# Substitutions in a nanobody designed against a gammaproteobacterial ester cyclase

The target is an ester cyclase from Gammaproteobacteria.

Target sequence: MSENSTLDTNKALVRRNFEAIWSQGNLAVADEILAPDYVGHIATLPDAVHGTEAFKQLIAMYHCSFPDTRFEIQDQIAEGNKIATRWIAYGTHRGEFMGIAPSGETMSVTGMSFHRIENGRILESWDDWDALSMLQGMTEDVFQSLSMRI

Starting nanobody, numbered sequentially along the chain: QVQLQESGGGLVQAGGSLRLSCAASERIISRLSIGWFRQGPGKEREFAAAITRSGLSTYYADSVKGRFTISRDNDKNTVYLQMNSLKPDDTAVYYCAAGLLGYPLYLLREEYFDYWGQGTQVTVSS

This is the structural model for those sequences.
Amino acid sequence: MSENSTLDTNKALVRRNFEAIWSQGNLAVADEILAPDYVGHIATLPDAVHGTEAFKQLIAMYHCSFPDTRFEIQDQIAEGNKIATRWIAYGTHRGEFMGIAPSGETMSVTGMSFHRIENGRILESWDDWDALSMLQGMTEDVFQSLSMRI
Amino acid sequence: QVQLQESGGGLVQAGGSLRLSCAASERIISRLSIGWFRQGPGKEREFAAAITRSGLSTYYADSVKGRFTISRDNDKNTVYLQMNSLKPDDTAVYYCAAGLLGYPLYLLREEYFDYWGQGTQVTVSS
Repeated sequence: MSENSTLDTNKALVRRNFEAIWSQGNLAVADEILAPDYVGHIATLPDAVHGTEAFKQLIAMYHCSFPDTRFEIQDQIAEGNKIATRWIAYGTHRGEFMGIAPSGETMSVTGMSFHRIENGRILESWDDWDALSMLQGMTEDVFQSLSMRI
Repeated sequence: QVQLQESGGGLVQAGGSLRLSCAASERIISRLSIGWFRQGPGKEREFAAAITRSGLSTYYADSVKGRFTISRDNDKNTVYLQMNSLKPDDTAVYYCAAGLLGYPLYLLREEYFDYWGQGTQVTVSS
């Protein structure tokens, strides 16, 4: 067996984050793979998410809204303790999300994430995605409201 | 500009009830998530209750859970906070706050609300 590089181990850790936590909603895995002082930067939130309990609440919210959530990793690049991941997420809007009533629409969005690993755990993440396409898939009422204010 | 006006405050005996109302200056309450915050004497302003723009989710601080009920009536352009089983510790100025975007209200933070009313006093006597 070839020597496993730290890069391959870190890629696997981040892949497990997407597969077990984001896709399956398995919140117990967050305690295994995130640092206790984890910080997450989520594109739609004005402030960073601090700690594993806040992260679990965020994941639970997404799964309440899109119970069939599935992430497909399209590409991963790793250097040092940093991992960049390009992904597509799929889901059906079956619960309230960001105040928007469920539309029943099946949707996909593209996104990118950047993770920083320390001591074998995810310490910090940045998650950005095509929020405009996501909102357009949910309802015309959201855009009508936004255009009246913006 | 969104302007919010609270009403329904006053003096009430412990164990009593009050209903607060929050009305918007334009007929846009149906597009707003609404939170109620309160500031007791000598205390920091704290979250009490919130309702999402769709009305499908409500959130309550532990200190008021089971006693307060938030609801919305979009036809009347108003959000209500029904406060039952009031205690002296509920004495505070109650503020209505509104968010234009549907931020995750489970975070319960003032920073997610863009517009604020002037407040209404609730005083609960023993």

All structures and binding effects described here are computed and, however credible, have not been measured.

## Round 1: Leu56→His

Leu56→His, in CDR2, gives a poorer predicted binder than the parent, here the starting design. The leucine rests against the target's Glu96 and Ala101, and its backbone hydrogen-bonds to Glu96. The variant cannot be placed reliably, perhaps because a polar ring substitutes badly for an aliphatic side chain.

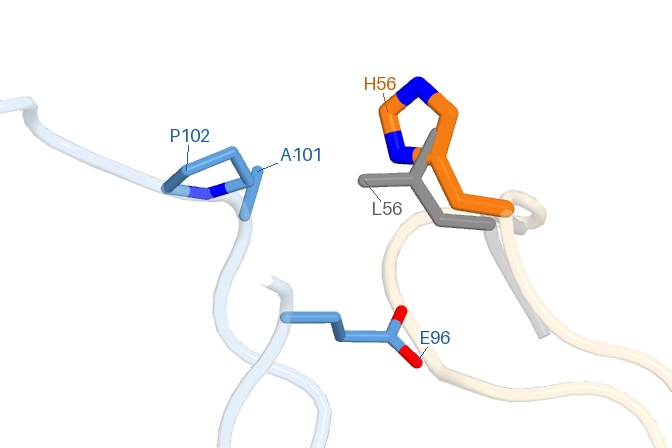
Leu56→His overlaid on the parent's pose, with the old side chain gray, the new one orange, and target Glu96, Ala101 and Pro102 blue. Here and below, any dashes link polar atoms that lie close in one sampled model; the text counts only contacts that most of the models share.

## Round 2: Ser57→Asp

Ser57→Asp, also in CDR2, is predicted to diminish binding. The serine hydrogen-bonds to the target's Glu96. Aspartate would bring a negative charge beside that carboxylate, and repulsion may explain why no dependable pose emerges.

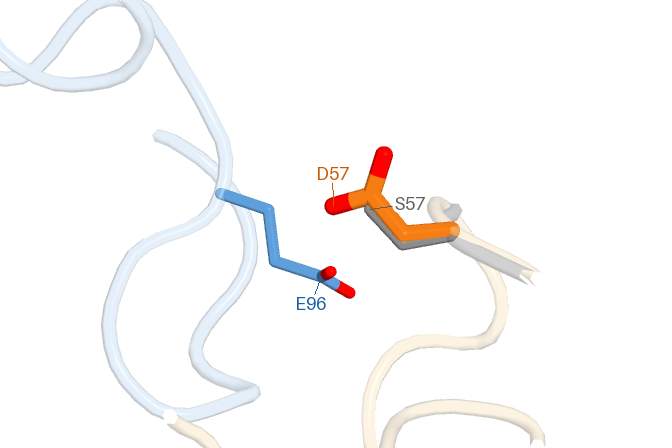
Ser57→Asp overlaid on the parent's pose, beside target Glu96.

## Round 3: Leu56→Glu

With Leu56→Glu, the modelled interface deteriorates and the binder's placement becomes uncertain. Glutamate probably offers less nonpolar surface to the target's Ala101, while adding another acid near Glu96.

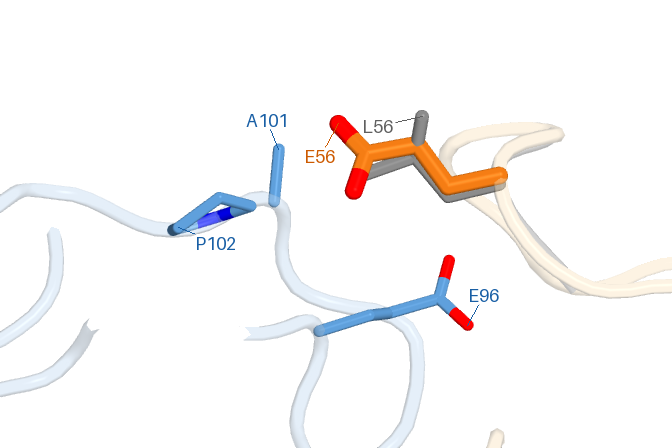
Leu56→Glu overlaid on the parent's pose, near target Glu96, Ala101 and Pro102.

## Round 4: Ser54→Lys, Leu56→Tyr, Leu101→Met and Tyr115→Glu

Together, Ser54→Lys and Leu56→Tyr in CDR2 and Leu101→Met and Tyr115→Glu in CDR3 are inferior by the score. In the parent, Ser54 hydrogen-bonds to the target's Glu96, pairs backbones with Gly99 and touches Ala101. The binder's Leu101 meets target Leu146, and Tyr115 only grazes target Arg149. Larger CDR2 residues may cause crowding, but the variant has no trustworthy pose and no single substitution can be blamed.

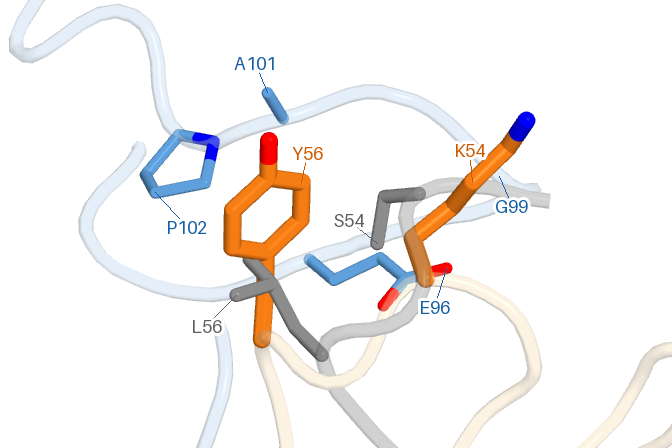
Leu56→Tyr and Ser54→Lys near target Glu96, Gly99, Ala101 and Pro102.

## Round 5: Tyr106→Phe

Tyr106→Phe, in CDR3, leaves predicted binding about the same. The tyrosine has no persistent contact, whereas phenylalanine, lacking the hydroxyl, lies against the target's Leu45. The binder's Gly102 also gains a backbone hydrogen bond to target Gly99, and Tyr103 reaches target Thr44. These additions bring no clear advantage, so the parent stays.

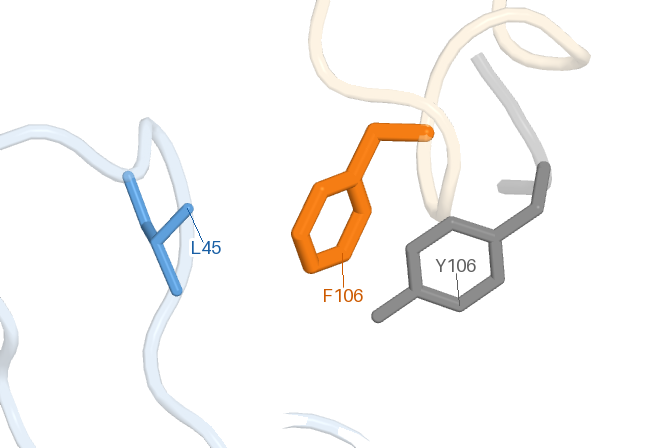
Tyr106→Phe beside target Leu45, with the parent overlaid on the new pose.

## Round 6: Ser57→Tyr

Ser57→Tyr makes a poorer predicted binder, with no settled pose. Tyrosine keeps a hydroxyl but holds it much farther from the backbone, probably too far to reproduce the serine's bond to the target's Glu96.

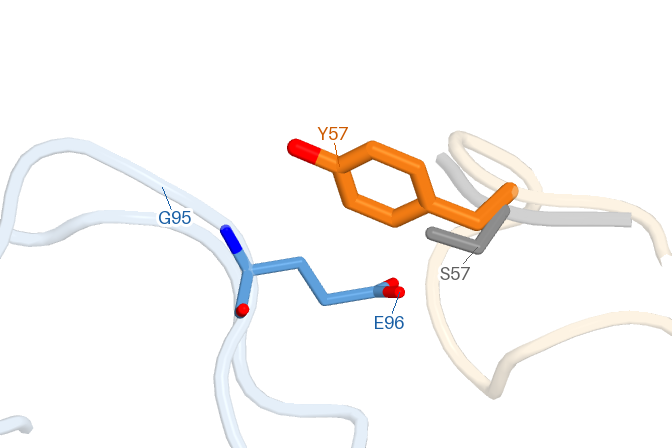
Ser57→Tyr overlaid on the parent's pose, near target Gly95 and Glu96.

## Round 7: Thr52→Tyr

The modelled interface deteriorates with Thr52→Tyr in CDR2. Threonine hydrogen-bonds to the target's Glu96 and fits against both it and Gly99. The variant cannot be positioned with confidence, suggesting that this close approach leaves little room for a ring.

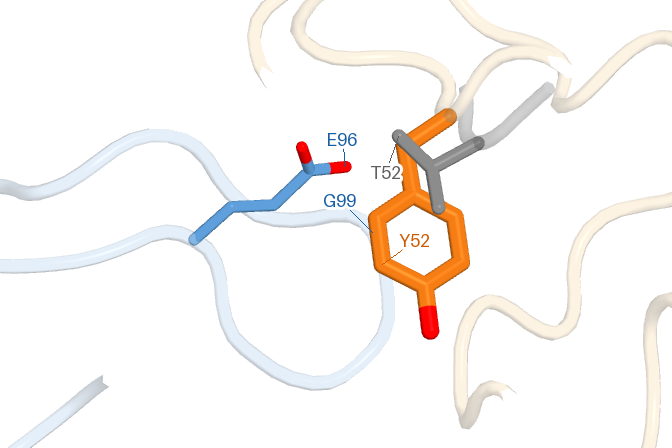
Thr52→Tyr near target Glu96 and Gly99.

## Round 8: Gly102→Phe

Gly102→Phe, in CDR3, is predicted to boost binding greatly, and the variant becomes the parent. Both residues make a backbone hydrogen bond with the target's Met98, so the contacts do not explain the gain. Phenylalanine may restrict a flexible loop to a useful conformation, or shield the bond from water.

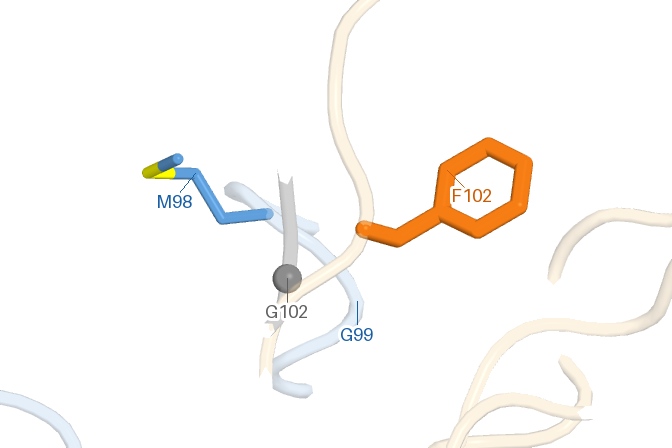
Gly102→Phe near target Met98 and Gly99.

## Round 9: Ser57→Thr

Ser57→Thr is inferior by the score, although threonine preserves the hydrogen bond to the target's Glu96. The binder's Tyr106 gains contact with target Asp47, including a bond to its backbone. However, Leu56 loses its backbone bond to Glu96, and Tyr103 leaves target Leu45. The added methyl group may shift the loop unfavorably in this parent.

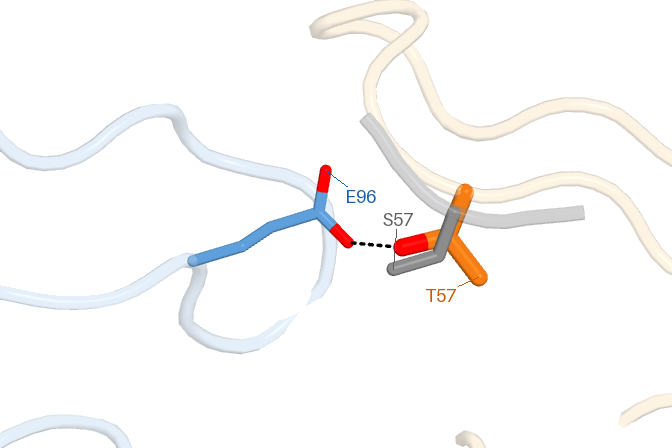
Ser57→Thr beside target Glu96.

## Round 10: Ser54→Gly

Ser54→Gly yields a far poorer predicted binder that cannot be placed reliably. Glycine could in principle keep the backbone bond to the target's Gly99, but it lacks the hydroxyl for Glu96 and the side chain that meets Ala101. It may also loosen CDR2.

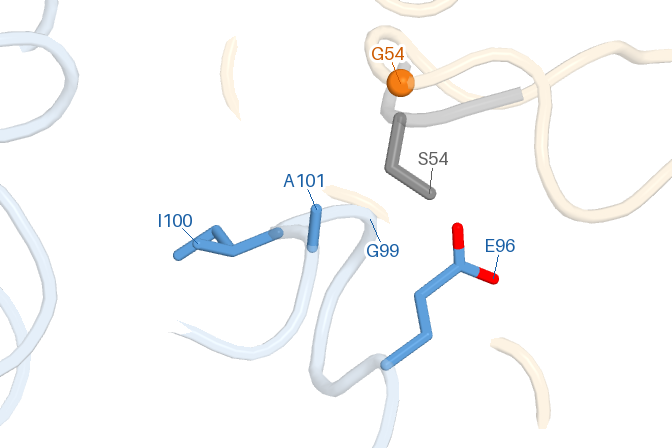
Ser54→Gly near target Glu96, Gly99, Ile100 and Ala101.

## Round 11: Arg31→Glu, Ser54→Asp, Leu101→Ile and Tyr106→Asn

Combining Arg31→Glu in CDR1 with Ser54→Asp, Leu101→Ile and Tyr106→Asn is predicted to diminish binding sharply. In the current parent, Arg31 forms a salt bridge with the target's Asp141, the binder's Leu101 sits against target Met98 and Leu135, and Tyr106 makes only glancing contacts. The new acids would face target Asp141 and Glu96, making repulsion plausible, but the pose is unresolved and the substitutions' effects cannot be separated.

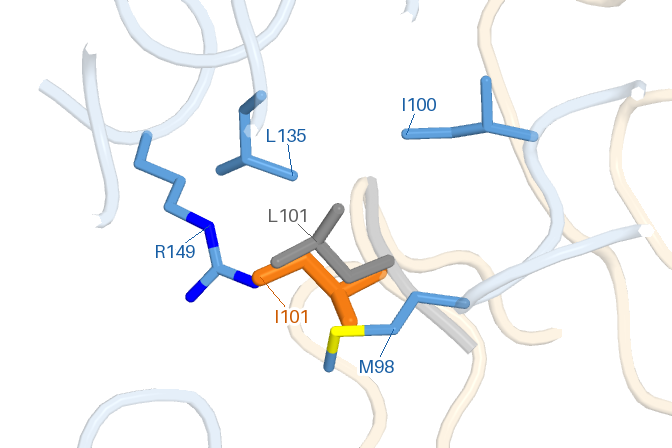
Leu101→Ile overlaid on the parent's pose, near target Met98, Ile100, Leu135 and Arg149.

## Round 12: Ile28→Thr, Ser57→Thr, Leu100→Ile and Leu108→Asp

With Ile28→Thr in CDR1, Ser57→Thr in CDR2, and Leu100→Ile and Leu108→Asp in CDR3, the modelled interface improves, and the whole set is carried forward. The binder's Ile100 keeps the leucine's contacts with target Ser145 and Leu146, though not Arg149, and Thr57 still bonds to target Glu96. Position 28 gives up a faint contact with target Met148, while position 108 has no steady partner before or after.

Elsewhere, the binder's Leu105 reaches target Leu58 and Tyr106 bonds to the backbone of target Asp47, while Leu56 loses its backbone bond to Glu96 and its contact with Ala101. No substitution can be credited individually. Since Ser57→Thr is unfavorable alone, the others either outweigh it or change its effect.

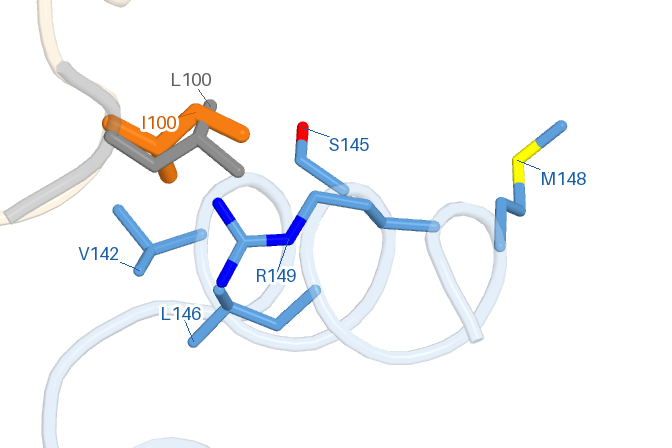
Leu100→Ile near target Val142, Ser145, Leu146, Met148 and Arg149.

## Round 13: Tyr115→Asn

Tyr115→Asn gives a poorer predicted binder. Neither residue holds a steady contact, so the effect is probably indirect, perhaps through the ring's support of CDR3. The binder's Leu101 loses target Leu146, although Leu56 and Leu105 gain target Ala101 and Met61, respectively.

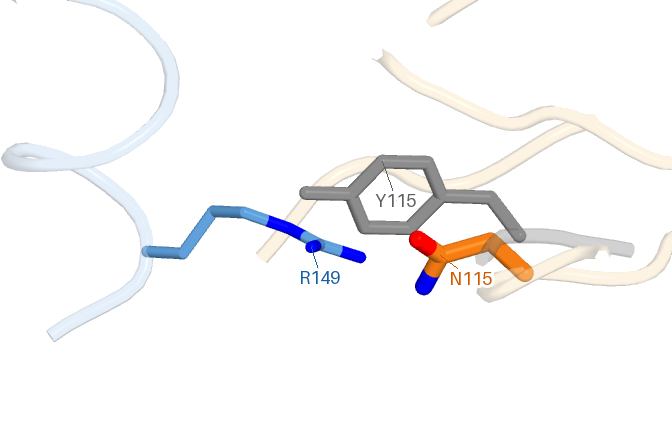
Tyr115→Asn near target Arg149.

## Round 14: Gly99→Ala

Gly99→Ala, in the binder's CDR3, is superior by the score and becomes the parent. Neither residue makes lasting contact with the target, yet Arg31 now lies against target Asp141, Arg53 against target Ile100, and Asp114 against target Arg149. Alanine permits fewer backbone conformations than glycine and may steady the loop, helping other residues to settle.

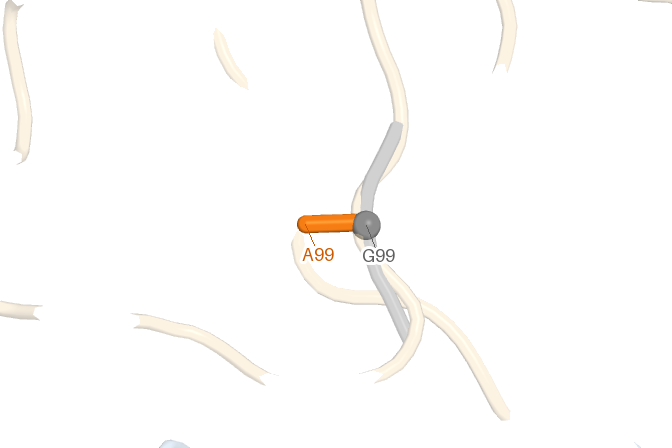
The binder's Gly99→Ala, with no target residue close enough to be drawn.

## Round 15: Leu101→Gly

The modelled interface deteriorates severely with Leu101→Gly, leaving no credible pose. The leucine nestles against the target's Met98 and Leu135. Removing its side chain presumably empties a hydrophobic site and makes CDR3 more flexible.

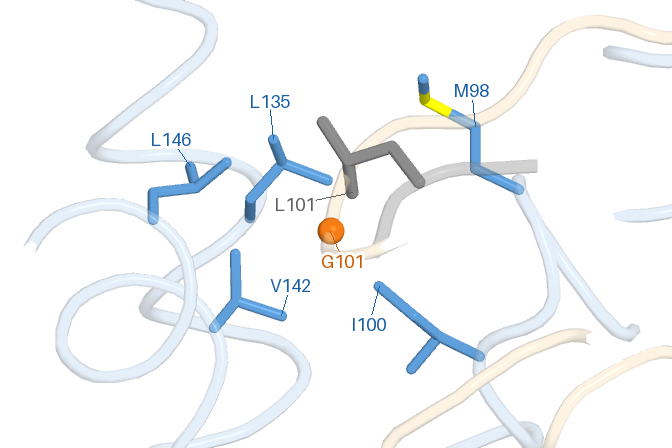
Leu101→Gly overlaid on the parent's pose, near target Met98, Ile100, Leu135, Val142 and Leu146.

## Round 16: Arg53→Trp, Thr57→Phe, Pro104→Gly and Leu105→Phe

Arg53→Trp and Thr57→Phe in CDR2, together with Pro104→Gly and Leu105→Phe in CDR3, produce a much poorer predicted binder. The set removes the groups that form Arg53's salt bridge to target Asp141 and Thr57's hydrogen bond to target Glu96. It also alters Pro104, which rests on target Met61, and Leu105, which meets target Gln57 and Leu58. Lost polar bonds, added bulk and a looser loop could each contribute, and the uncertain pose does not distinguish among them.

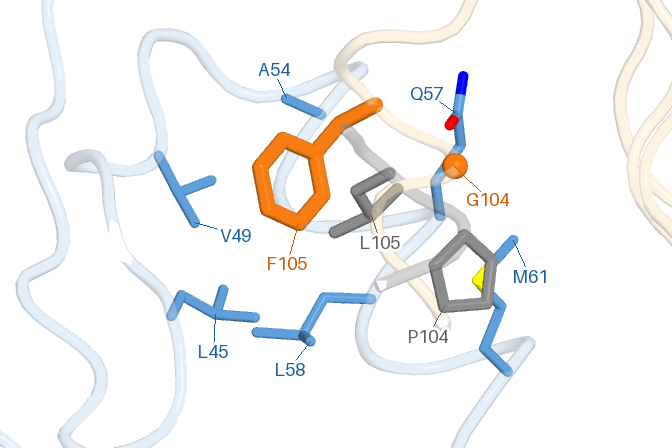
Leu105→Phe and Pro104→Gly near target Leu45, Val49, Ala54, Gln57, Leu58 and Met61.

## Round 17: Phe102→Val

Phe102→Val is predicted to diminish binding. The backbone hydrogen bond moves from the target's Met98 to Gly99. The binder's Arg53, Ile100 and Tyr103 lose target Ile100, Leu146 and Pro46, respectively, while Val2 and Thr28 gain target Met148 and Arg31 bonds to target Gln144. The smaller, branched residue appears to reseat the binder less favorably, so merely having a side chain here is not enough to match phenylalanine.

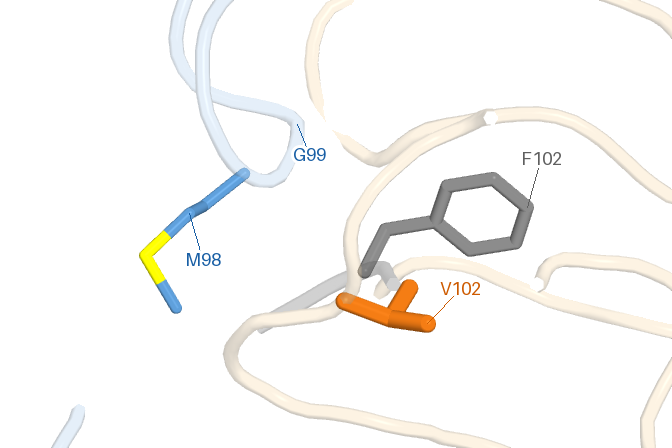
Phe102→Val near target Met98 and Gly99.

## Round 18: Leu56→Arg

Leu56→Arg is far inferior by the score. Although its charge might seem to suit the target's Glu96, arginine gives up the leucine's contact with that residue and lies against target Pro102. The binder's Arg31 and Arg53 also lose their packing against target Asp141 and Ile100. As with histidine and glutamate, a polar replacement seems unable to reproduce leucine's fit.

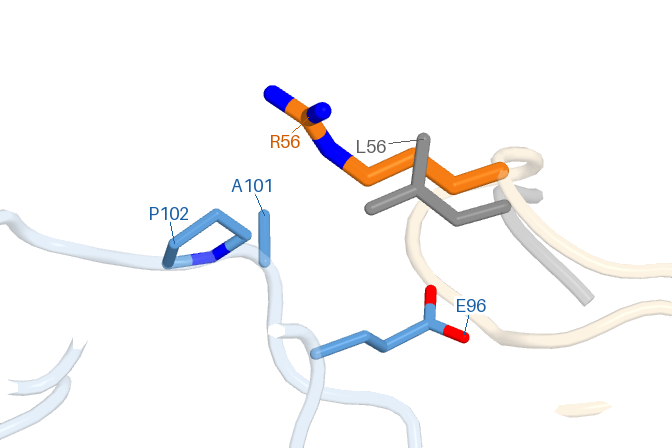
Leu56→Arg near target Glu96, Ala101 and Pro102.

## The resulting design and the target's preferences

The best design is that of round 14, carrying Ile28→Thr, Ser57→Thr, Gly99→Ala, Leu100→Ile, Gly102→Phe and Leu108→Asp. It is a far better predicted binder than the starting nanobody, and its interface is modelled with moderate confidence.

Final sequence: QVQLQESGGGLVQAGGSLRLSCAASERTISRLSIGWFRQGPGKEREFAAAITRSGLTTYYADSVKGRFTISRDNDKNTVYLQMNSLKPDDTAVYYCAAAILFYPLYLDREEYFDYWGQGTQVTVSS

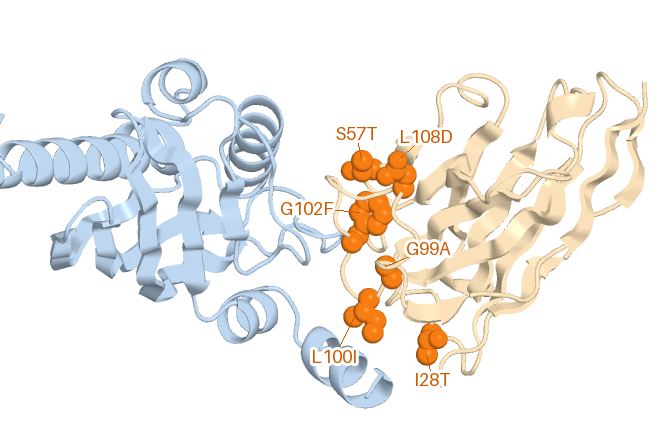
The final complex, with the target pale blue, the binder pale orange, and side chains that differ from the start as orange spheres.

The predictions favor small hydroxyl-bearing residues at binder positions 52, 54 and 57 around the target's Glu96, with leucine at 56. In CDR3 they favor Leu101 against target Met98 and Leu135, phenylalanine over glycine or valine at 102, alanine over glycine at 99, and tyrosine over asparagine at 115.

Other contacts carry the modelled interface but are less directly tested. The binder's Arg31 and Arg53 meet target Asp141, Ile100 meets target Leu146, and Asp114 pairs with target Arg149. Pro104 and Leu105 cover target Met61 and Leu58, while Tyr103, Tyr106, Arg109 and Tyr112 engage the target loop from Leu45 to Ala48.

The predictions disfavor acids or bulky rings near the target's Glu96, polar or charged replacements for the binder's Leu56, and glycine at binder positions 54 and 101.